# Substitutions in a helical minibinder against a Streptomyces SH3 domain-containing protein

Target, an SH3 domain-containing protein from Streptomyces: MNIERTAAKAAPGTTAAVLTLTLLGALFSSPAGAAPRQGDFTATGVKIHESYSTTSSARGHGNPGDGYTWMGGQANAEAVPCPDGSVKDHWTYIHNNRTGVEGYVSDCFIKEY

Starting binder, 63 residues: YEEEIEKLFNGLDVGVETSYRIMEAARKAGDTELYNRMLSIMNRLGEAYKEVYEIAKALKAAQ

The predicted pose of the binder on its target:
Amino acid sequence: MNIERTAAKAAPGTTAAVLTLTLLGALFSSPAGAAPRQGDFTATGVKIHESYSTTSSARGHGNPGDGYTWMGGQANAEAVPCPDGSVKDHWTYIHNNRTGVEGYVSDCFIKEY
Amino acid sequence: YEEEIEKLFNGLDVGVETSYRIMEAARKAGDTELYNRMLSIMNRLGEAYKEVYEIAKALKAAQ
């Protein structure tokens, strides 16, 4: 069954990063490319939810042109009927590049570049 | 398979988010080497996530 992603995942350990200035290594072609996975919203006013369900609170909204950074997801979550008639049950955890809001969005309303 | 695939998803998902957090902390600190290494790790984990998702879909369709 699905395992709910909780807000407790917000780790407080960001202050423990030891600053180490190192020489920039040569960037080599990698199978995954040189940037985090990116995409955009395919509709206006897409809710960015606290959890992978339509009944969870919205933290904010996404619009076409905002762009998002992919940060994981949840398979086998709430199934959502998409505008194109398909049904999708994967939700993607995103960082909205315009606003900084993070949360879950149904895959129905996003497209990876 | 279902339970173990879900555990694998959860592990990859945690790894991706954690990689992102370290990568962003490195960017803010100006640690370009750590940033690039964590970006590579994040992208590799993301590719694994996609593959596990395709496997899970194929198994579901065979039922």

The site comprises target strand residues, including Thr69 to Gly73 and Glu102, and loops bearing Ala35 to Arg37, Ala75, Asp89 and His90. In the starting binder, helix 1 lays Phe9, Asp13, Val16 and Tyr20 along target Thr69 to Ala75. Helix 2 mainly meets the loops, with its Tyr49 against target Trp70, Gly73 and His90.

All structures and binding effects here are computed rather than measured, and may be mistaken. Target residues are labelled as such, and all others belong to the binder.

## 1. Glu17→Ala

Glu17→Ala, in helix 1, is expected to reduce affinity relative to the starting design. The glutamate only grazes target Met71, yet the alanine variant cannot be placed reliably on the target. So slight a contact does not explain the loss.

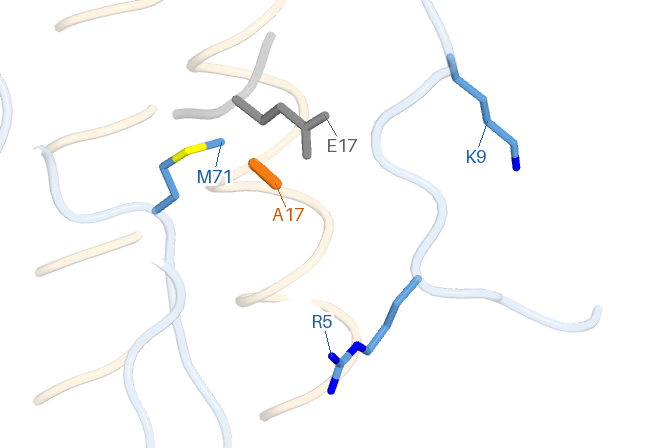
Glu17→Ala, with the old side chain in gray, the new one in orange, and target Arg5, Lys9 and Met71 in blue. Only one of the repeated predictions is pictured each time, with dashes for its possible hydrogen bonds; the discussion ignores those that don't recur across predictions.

## 2. Tyr20→Phe, Met42→Leu and Lys60→Ile

With Tyr20→Phe in helix 1 and Met42→Leu and Lys60→Ile in helix 2, predicted affinity is far lower. Originally, Tyr20 rests on target Thr69 and Met71, Met42 brushes target Pro36 and Trp70, and Lys60 forms a salt bridge with target Asp89. The variant gives up a hydroxyl and a positive charge and has no dependable binding mode, but the three effects cannot be separated.

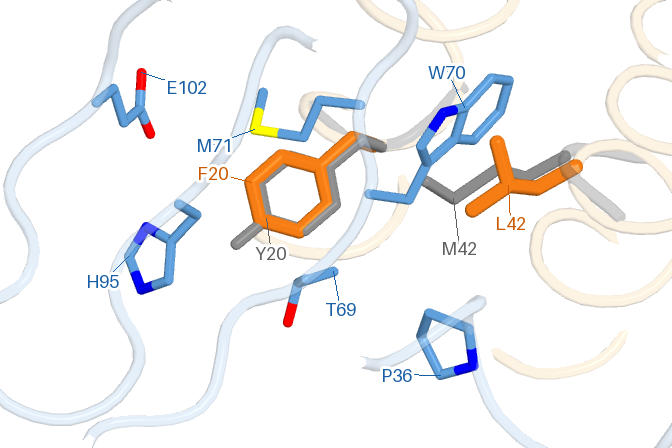
Tyr20→Phe and Met42→Leu laid onto the earlier pose, near target Pro36, Thr69, Trp70 and Met71.

## 3. Asp13→Ser

Asp13→Ser, in helix 1, makes the binder more likely to bind, by the model. Both residues hydrogen-bond to the backbone of target Gly73, and a small, neutral side chain may sit more easily against this strand than a carboxylate. The binder shifts, bringing Glu17 against target Tyr93 and parting Lys60 from target Asp89. This variant replaces the start as the best design so far.

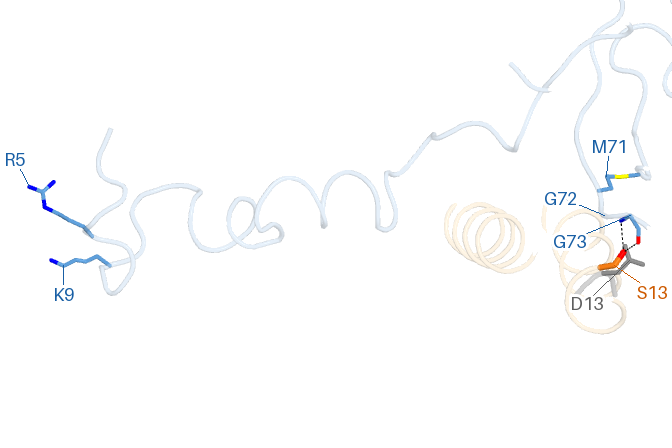
Asp13→Ser beside target Met71, Gly72 and Gly73.

## 4. Val16→Asn

Val16→Asn, in helix 1, is expected to enhance affinity greatly. Valine lies against target Trp70 and Met71; asparagine keeps the tryptophan contact and hydrogen-bonds to the methionine backbone, suggesting that a short amide suits the exposed strand. As the binder shifts, Glu17 gains a backbone hydrogen bond with target Met71, and Lys50 a salt bridge with target Glu112. Asn16 is carried forward with Ser13.

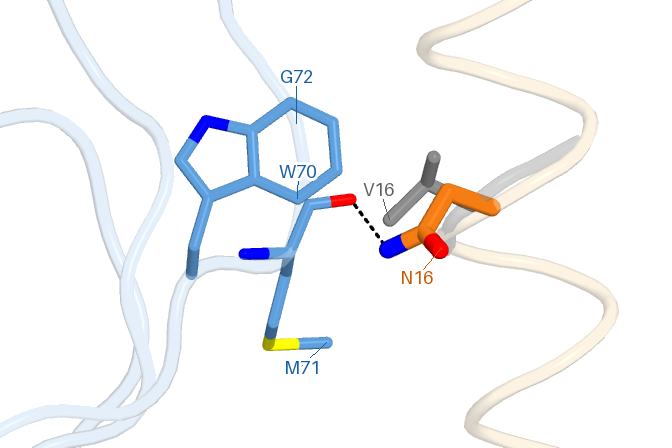
Val16→Asn beside target Trp70, Met71 and Gly72.

## 5. Met42→Tyr

Predicted affinity is much lower with Met42→Tyr in helix 2. Methionine sits against target Pro36, whereas the tyrosine variant has no well-defined position. The ring may be hard to accommodate in this particular sequence and pose, though no contacts are available to confirm that.

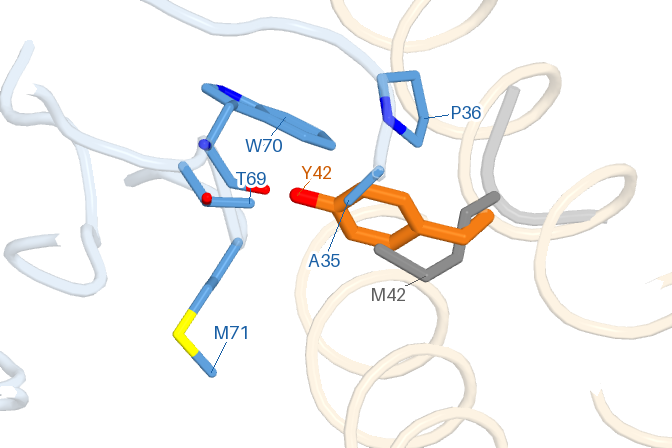
Met42→Tyr laid onto the earlier pose, near target Pro36, Trp70 and Met71.

## 6. Tyr49→Lys

Tyr49→Lys leaves the binder far less likely to bind, by the model. This helix 2 tyrosine nestles against target Trp70, Gly73 and His90 and hydrogen-bonds to the histidine. With lysine, no reliable complex emerges, probably because a flexible, charged chain cannot replace a broad ring among these aromatic neighbours.

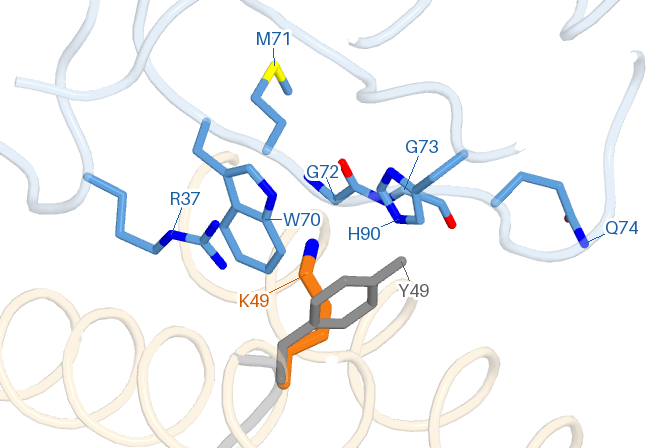
Tyr49→Lys laid onto the earlier pose, near target Trp70, Gly73 and His90.

## 7. Leu39→Val

Leu39→Val, in helix 2, leaves predicted affinity about the same. Leucine contacts target Gly33 and Ala35, and valine meets target Ala34 instead. This run of small residues seems to accept either aliphatic side chain. Leu39 is retained.

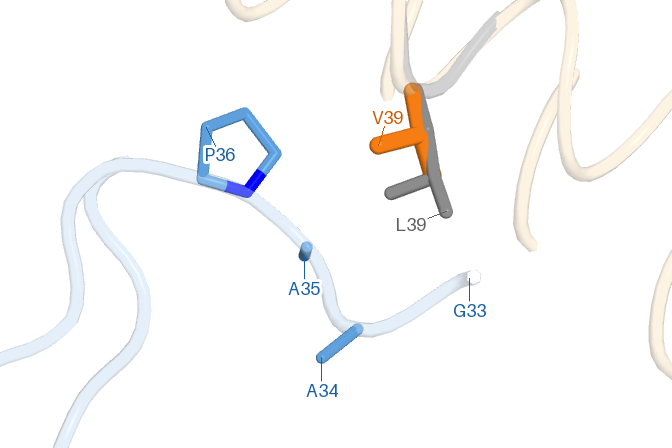
Leu39→Val near target Gly33 to Pro36, with the old binder laid onto the new pose.

## 8. Arg21→Lys

Arg21→Lys, in helix 1, is expected to reduce affinity. Arginine forms a salt bridge with target Glu102, while lysine makes no lasting target contact. Positive charge alone appears insufficient, perhaps because the pairing needs arginine's reach and forked guanidinium group.

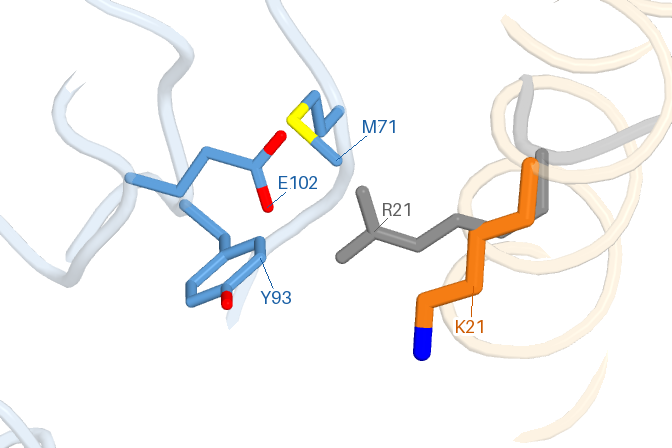
Arg21→Lys with target Met71, Tyr93 and Glu102.

## 9. Arg21→Asn

With Arg21→Asn, predicted affinity is far lower. The salt bridge to target Glu102 gives way to a glancing contact with target Met71. Asparagine lacks both charge and length, which may be why it fares worse than lysine.

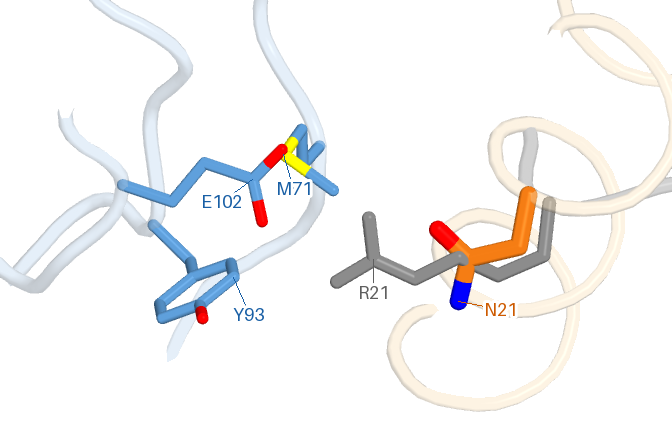
Arg21→Asn with target Met71, Tyr93 and Glu102.

## 10. Glu17→Gln, Arg21→Asn and Gly46→Gln

Together, Glu17→Gln, Arg21→Asn and Gly46→Gln are expected to reduce affinity sharply. Gln17 lies against target Met71 and Tyr93 without the earlier backbone hydrogen bond. In helix 2, Gln46 contacts target Arg37 and Trp70 but loses glycine's backbone hydrogen bond to that arginine. The salt bridges from position 21 to target Glu102 and from Lys50 to target Glu112 also disappear. Arg21→Asn is damaging alone, so the effects of the other two remain unclear.

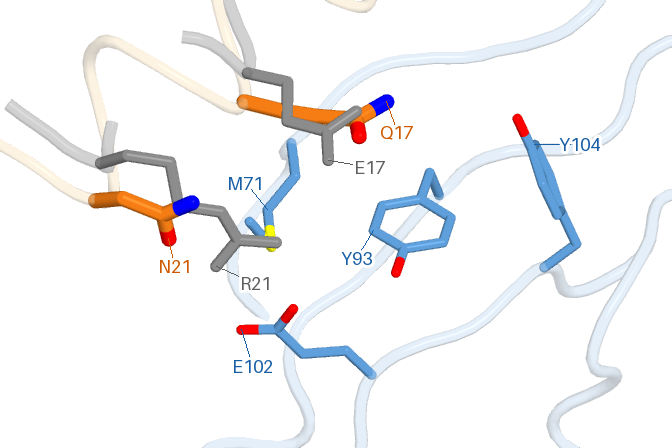
Glu17→Gln and Arg21→Asn with target Met71, Tyr93, Glu102 and Tyr104.

## 11. Glu6→Thr, Glu17→Phe and Tyr49→Phe

By the model, a variant with Glu6→Thr, Glu17→Phe and Tyr49→Phe is much less likely to bind. Beforehand, Glu6 in helix 1 hydrogen-bonds to target Gln74 and Asn76, Glu17 meets target Met71 and Tyr93, and Tyr49 hydrogen-bonds to target His90. Afterwards, the binder's placement is uncertain. Removing the tyrosine hydroxyl may contribute, but it is not tested alone.

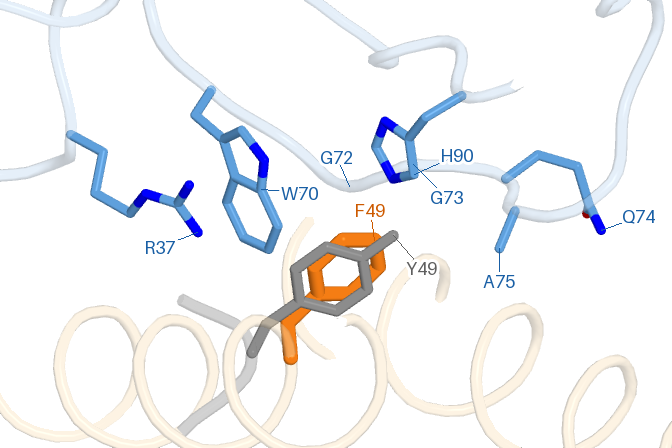
Tyr49→Phe with target Trp70, Gly73, Gln74 and His90.

## 12. Asn16→Ile

Asn16→Ile gives a far lower predicted affinity. Isoleucine touches target Trp70, Met71 and Gly72, but the hydrogen bonds from positions 16 and 17 to the target Met71 backbone are lost, as is the Lys50 salt bridge. Together with the valine result, this suggests that branched hydrophobic residues suit this strand less well than asparagine.

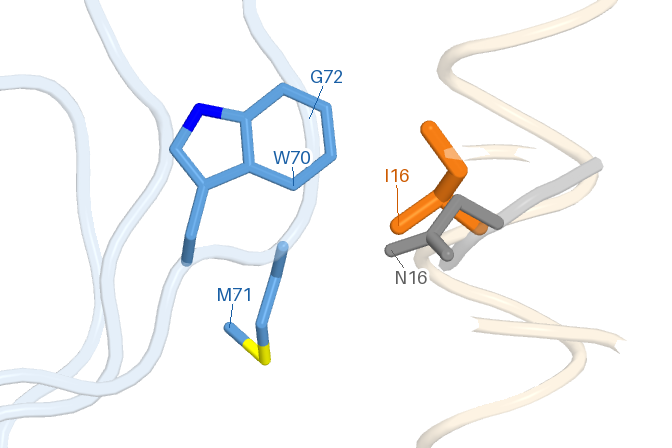
Asn16→Ile beside target Trp70, Met71 and Gly72.

## 13. Asn16→Gln

Asn16→Gln is expected to reduce affinity greatly. Asparagine contacts target Trp70 and the backbone of target Met71, whereas the glutamine variant cannot be positioned with confidence. The amide is only one methylene farther out, so length seems to matter as well as polarity.

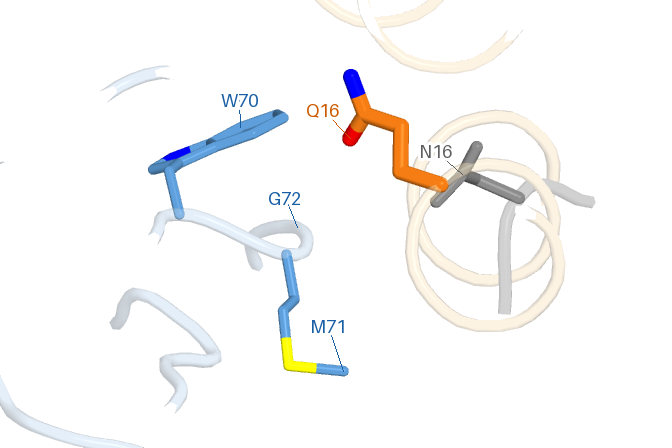
Asn16→Gln beside target Trp70, Met71 and Gly72.

## 14. Phe9→Val, Tyr20→Arg and Tyr53→Phe

Predicted affinity is much lower with Phe9→Val, Tyr20→Arg and Tyr53→Phe. Val9 keeps little of phenylalanine's contact with target Ala75, while Phe53 stays on target His90 and also reaches that alanine. Arg20 gives up tyrosine's hydrogen bond to target His95 and bonds instead to target Tyr104 and the target Met71 backbone. The binder shifts, breaking the Arg21 salt bridge and the hydrogen bonds from positions 16 and 17. These losses may outweigh the gains, though no one substitution can be blamed.

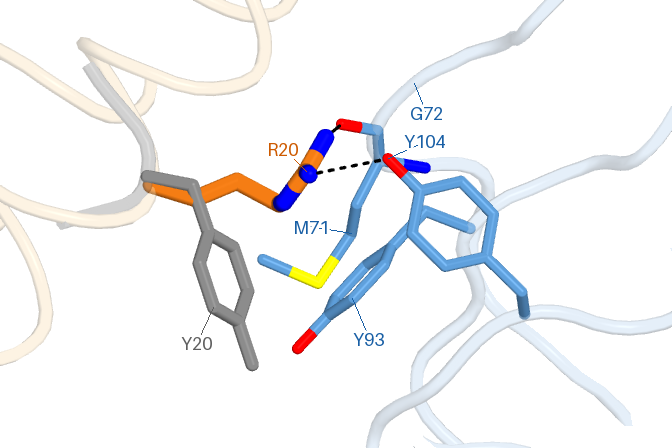
Tyr20→Arg near target Met71, Tyr93 and Tyr104, with the old binder laid onto the new pose.

## 15. Glu17→Ala, Met42→Tyr and Lys50→Asp

Together, Glu17→Ala, Met42→Tyr and Lys50→Asp make the binder far more likely to bind, by the model. Ala17 rests on target Met71 and Tyr93, the same partners as glutamate. Tyr42 keeps methionine's contact with target Pro36, adds target Trp70, and hydrogen-bonds to the backbones of target Arg37 and Trp70. Lys50 pairs with target Glu112 but lies close to the like-charged target Arg37; Asp50 forms a salt bridge with that arginine instead.

The pose shifts, and Glu6 gains a hydrogen bond to target Tyr52, while Asn16 and Tyr20 lose theirs to target Met71 and His95. Glu17→Ala and Met42→Tyr each lower predicted affinity alone in earlier designs, so their effects may depend on context. The charge reversal is a plausible contributor, but no variant isolates it. All three enter the best design so far.

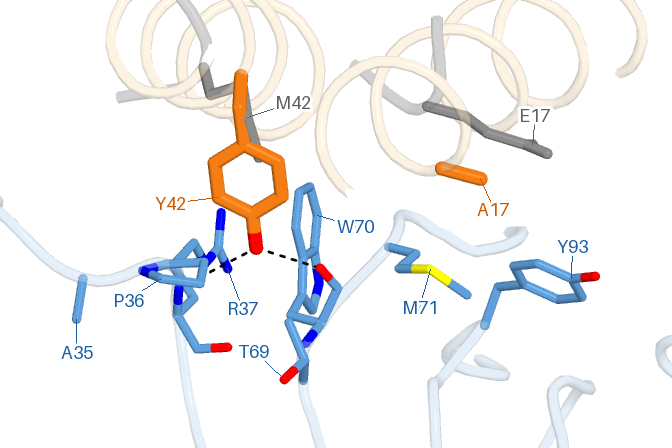
Met42→Tyr and Glu17→Ala with target Pro36, Arg37, Trp70, Met71 and Tyr93.

## 16. Gly15→Ala

Gly15→Ala, in helix 1, has no appreciable effect on predicted affinity. Neither residue holds a contact with the target. Hydrogen bonds from Tyr35 to target Ala34 and from Ala56 to target Asn76 lapse without evident cost. Gly15 stays.

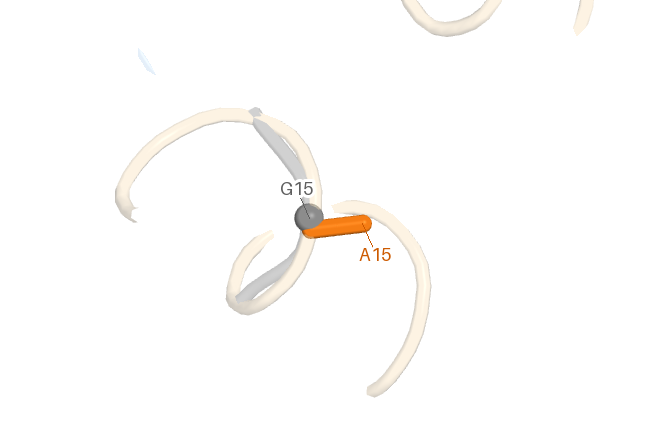
Gly15→Ala, with no target residue near enough to be drawn.

## 17. Asn43→Met

With Asn43→Met in helix 2, the binder is about as likely to bind, by the model. Asparagine has no persistent target partner in this pose, and methionine only skims target Ala35, consistent with a peripheral position. The substitution is not adopted.

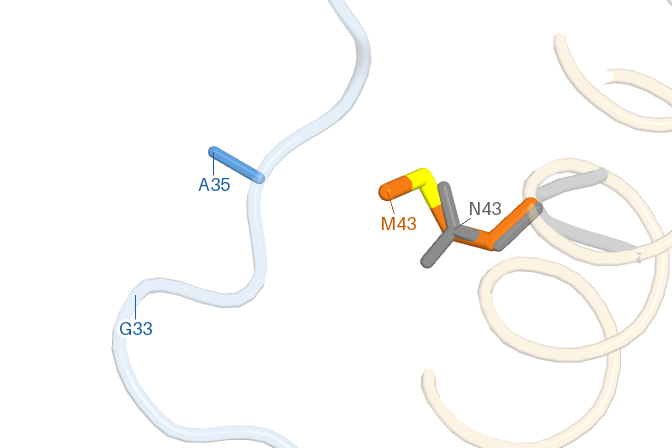
Asn43→Met near target Gly33 and Ala35.

## 18. Met23→Leu

Predicted affinity is essentially unchanged by Met23→Leu in helix 1. Both side chains lean on target Pro36, whose nonpolar ring appears to accept either shape. Met23 is retained.

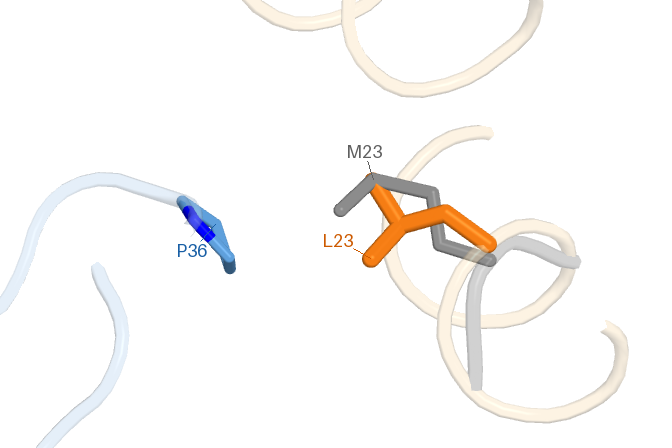
Met23→Leu beside target Pro36.

## The resulting design and the target's preferences

The best design overall is variant 15, which carries Asp13→Ser, Val16→Asn, Glu17→Ala, Met42→Tyr and Lys50→Asp. Its predicted affinity is far higher than that of the start, and its interface is modelled with confidence.

Final binder: YEEEIEKLFNGLSVGNATSYRIMEAARKAGDTELYNRMLSIYNRLGEAYDEVYEIAKALKAAQ

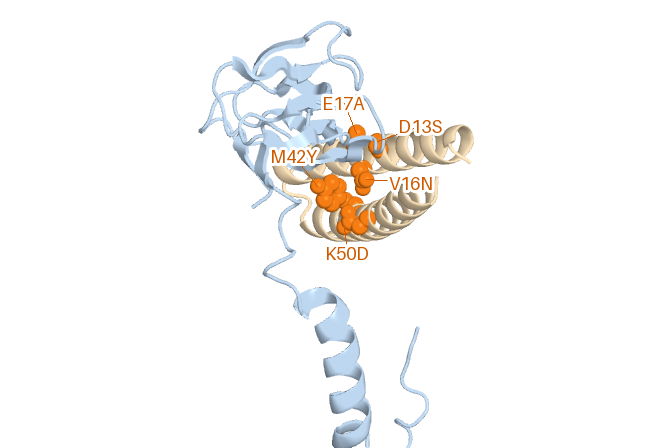
The whole final complex, with the target in pale blue, the binder in pale orange and side chains that differ from the start as orange spheres.

On helix 1, the predictions favor short, neutral, polar residues facing target Trp70 to Gly73. Serine is preferred to aspartate at 13, and asparagine to valine, isoleucine or glutamine at 16, although its hydrogen bond is absent from the final pose. Position 21 calls for arginine to reach target Glu102. Phe9 covers target Gln74 and Ala75, and Tyr20 spans target Pro36, Thr69, Met71 and His95, but neither is tested alone.

On helix 2, the predictions favor Tyr49, which combines ring contacts with hydrogen bonds around target Trp70, Gly73 and His90. Tyr42 against target Pro36 and Trp70, and Asp50 opposite target Arg37, are favored as a set with Ala17. Positions 15, 23, 39 and 43 tolerate the replacements tried.

The predictions argue against shortening Arg21, lengthening Asn16 or making it hydrophobic, putting lysine at 49, and introducing Ala17 or Tyr42 in isolation.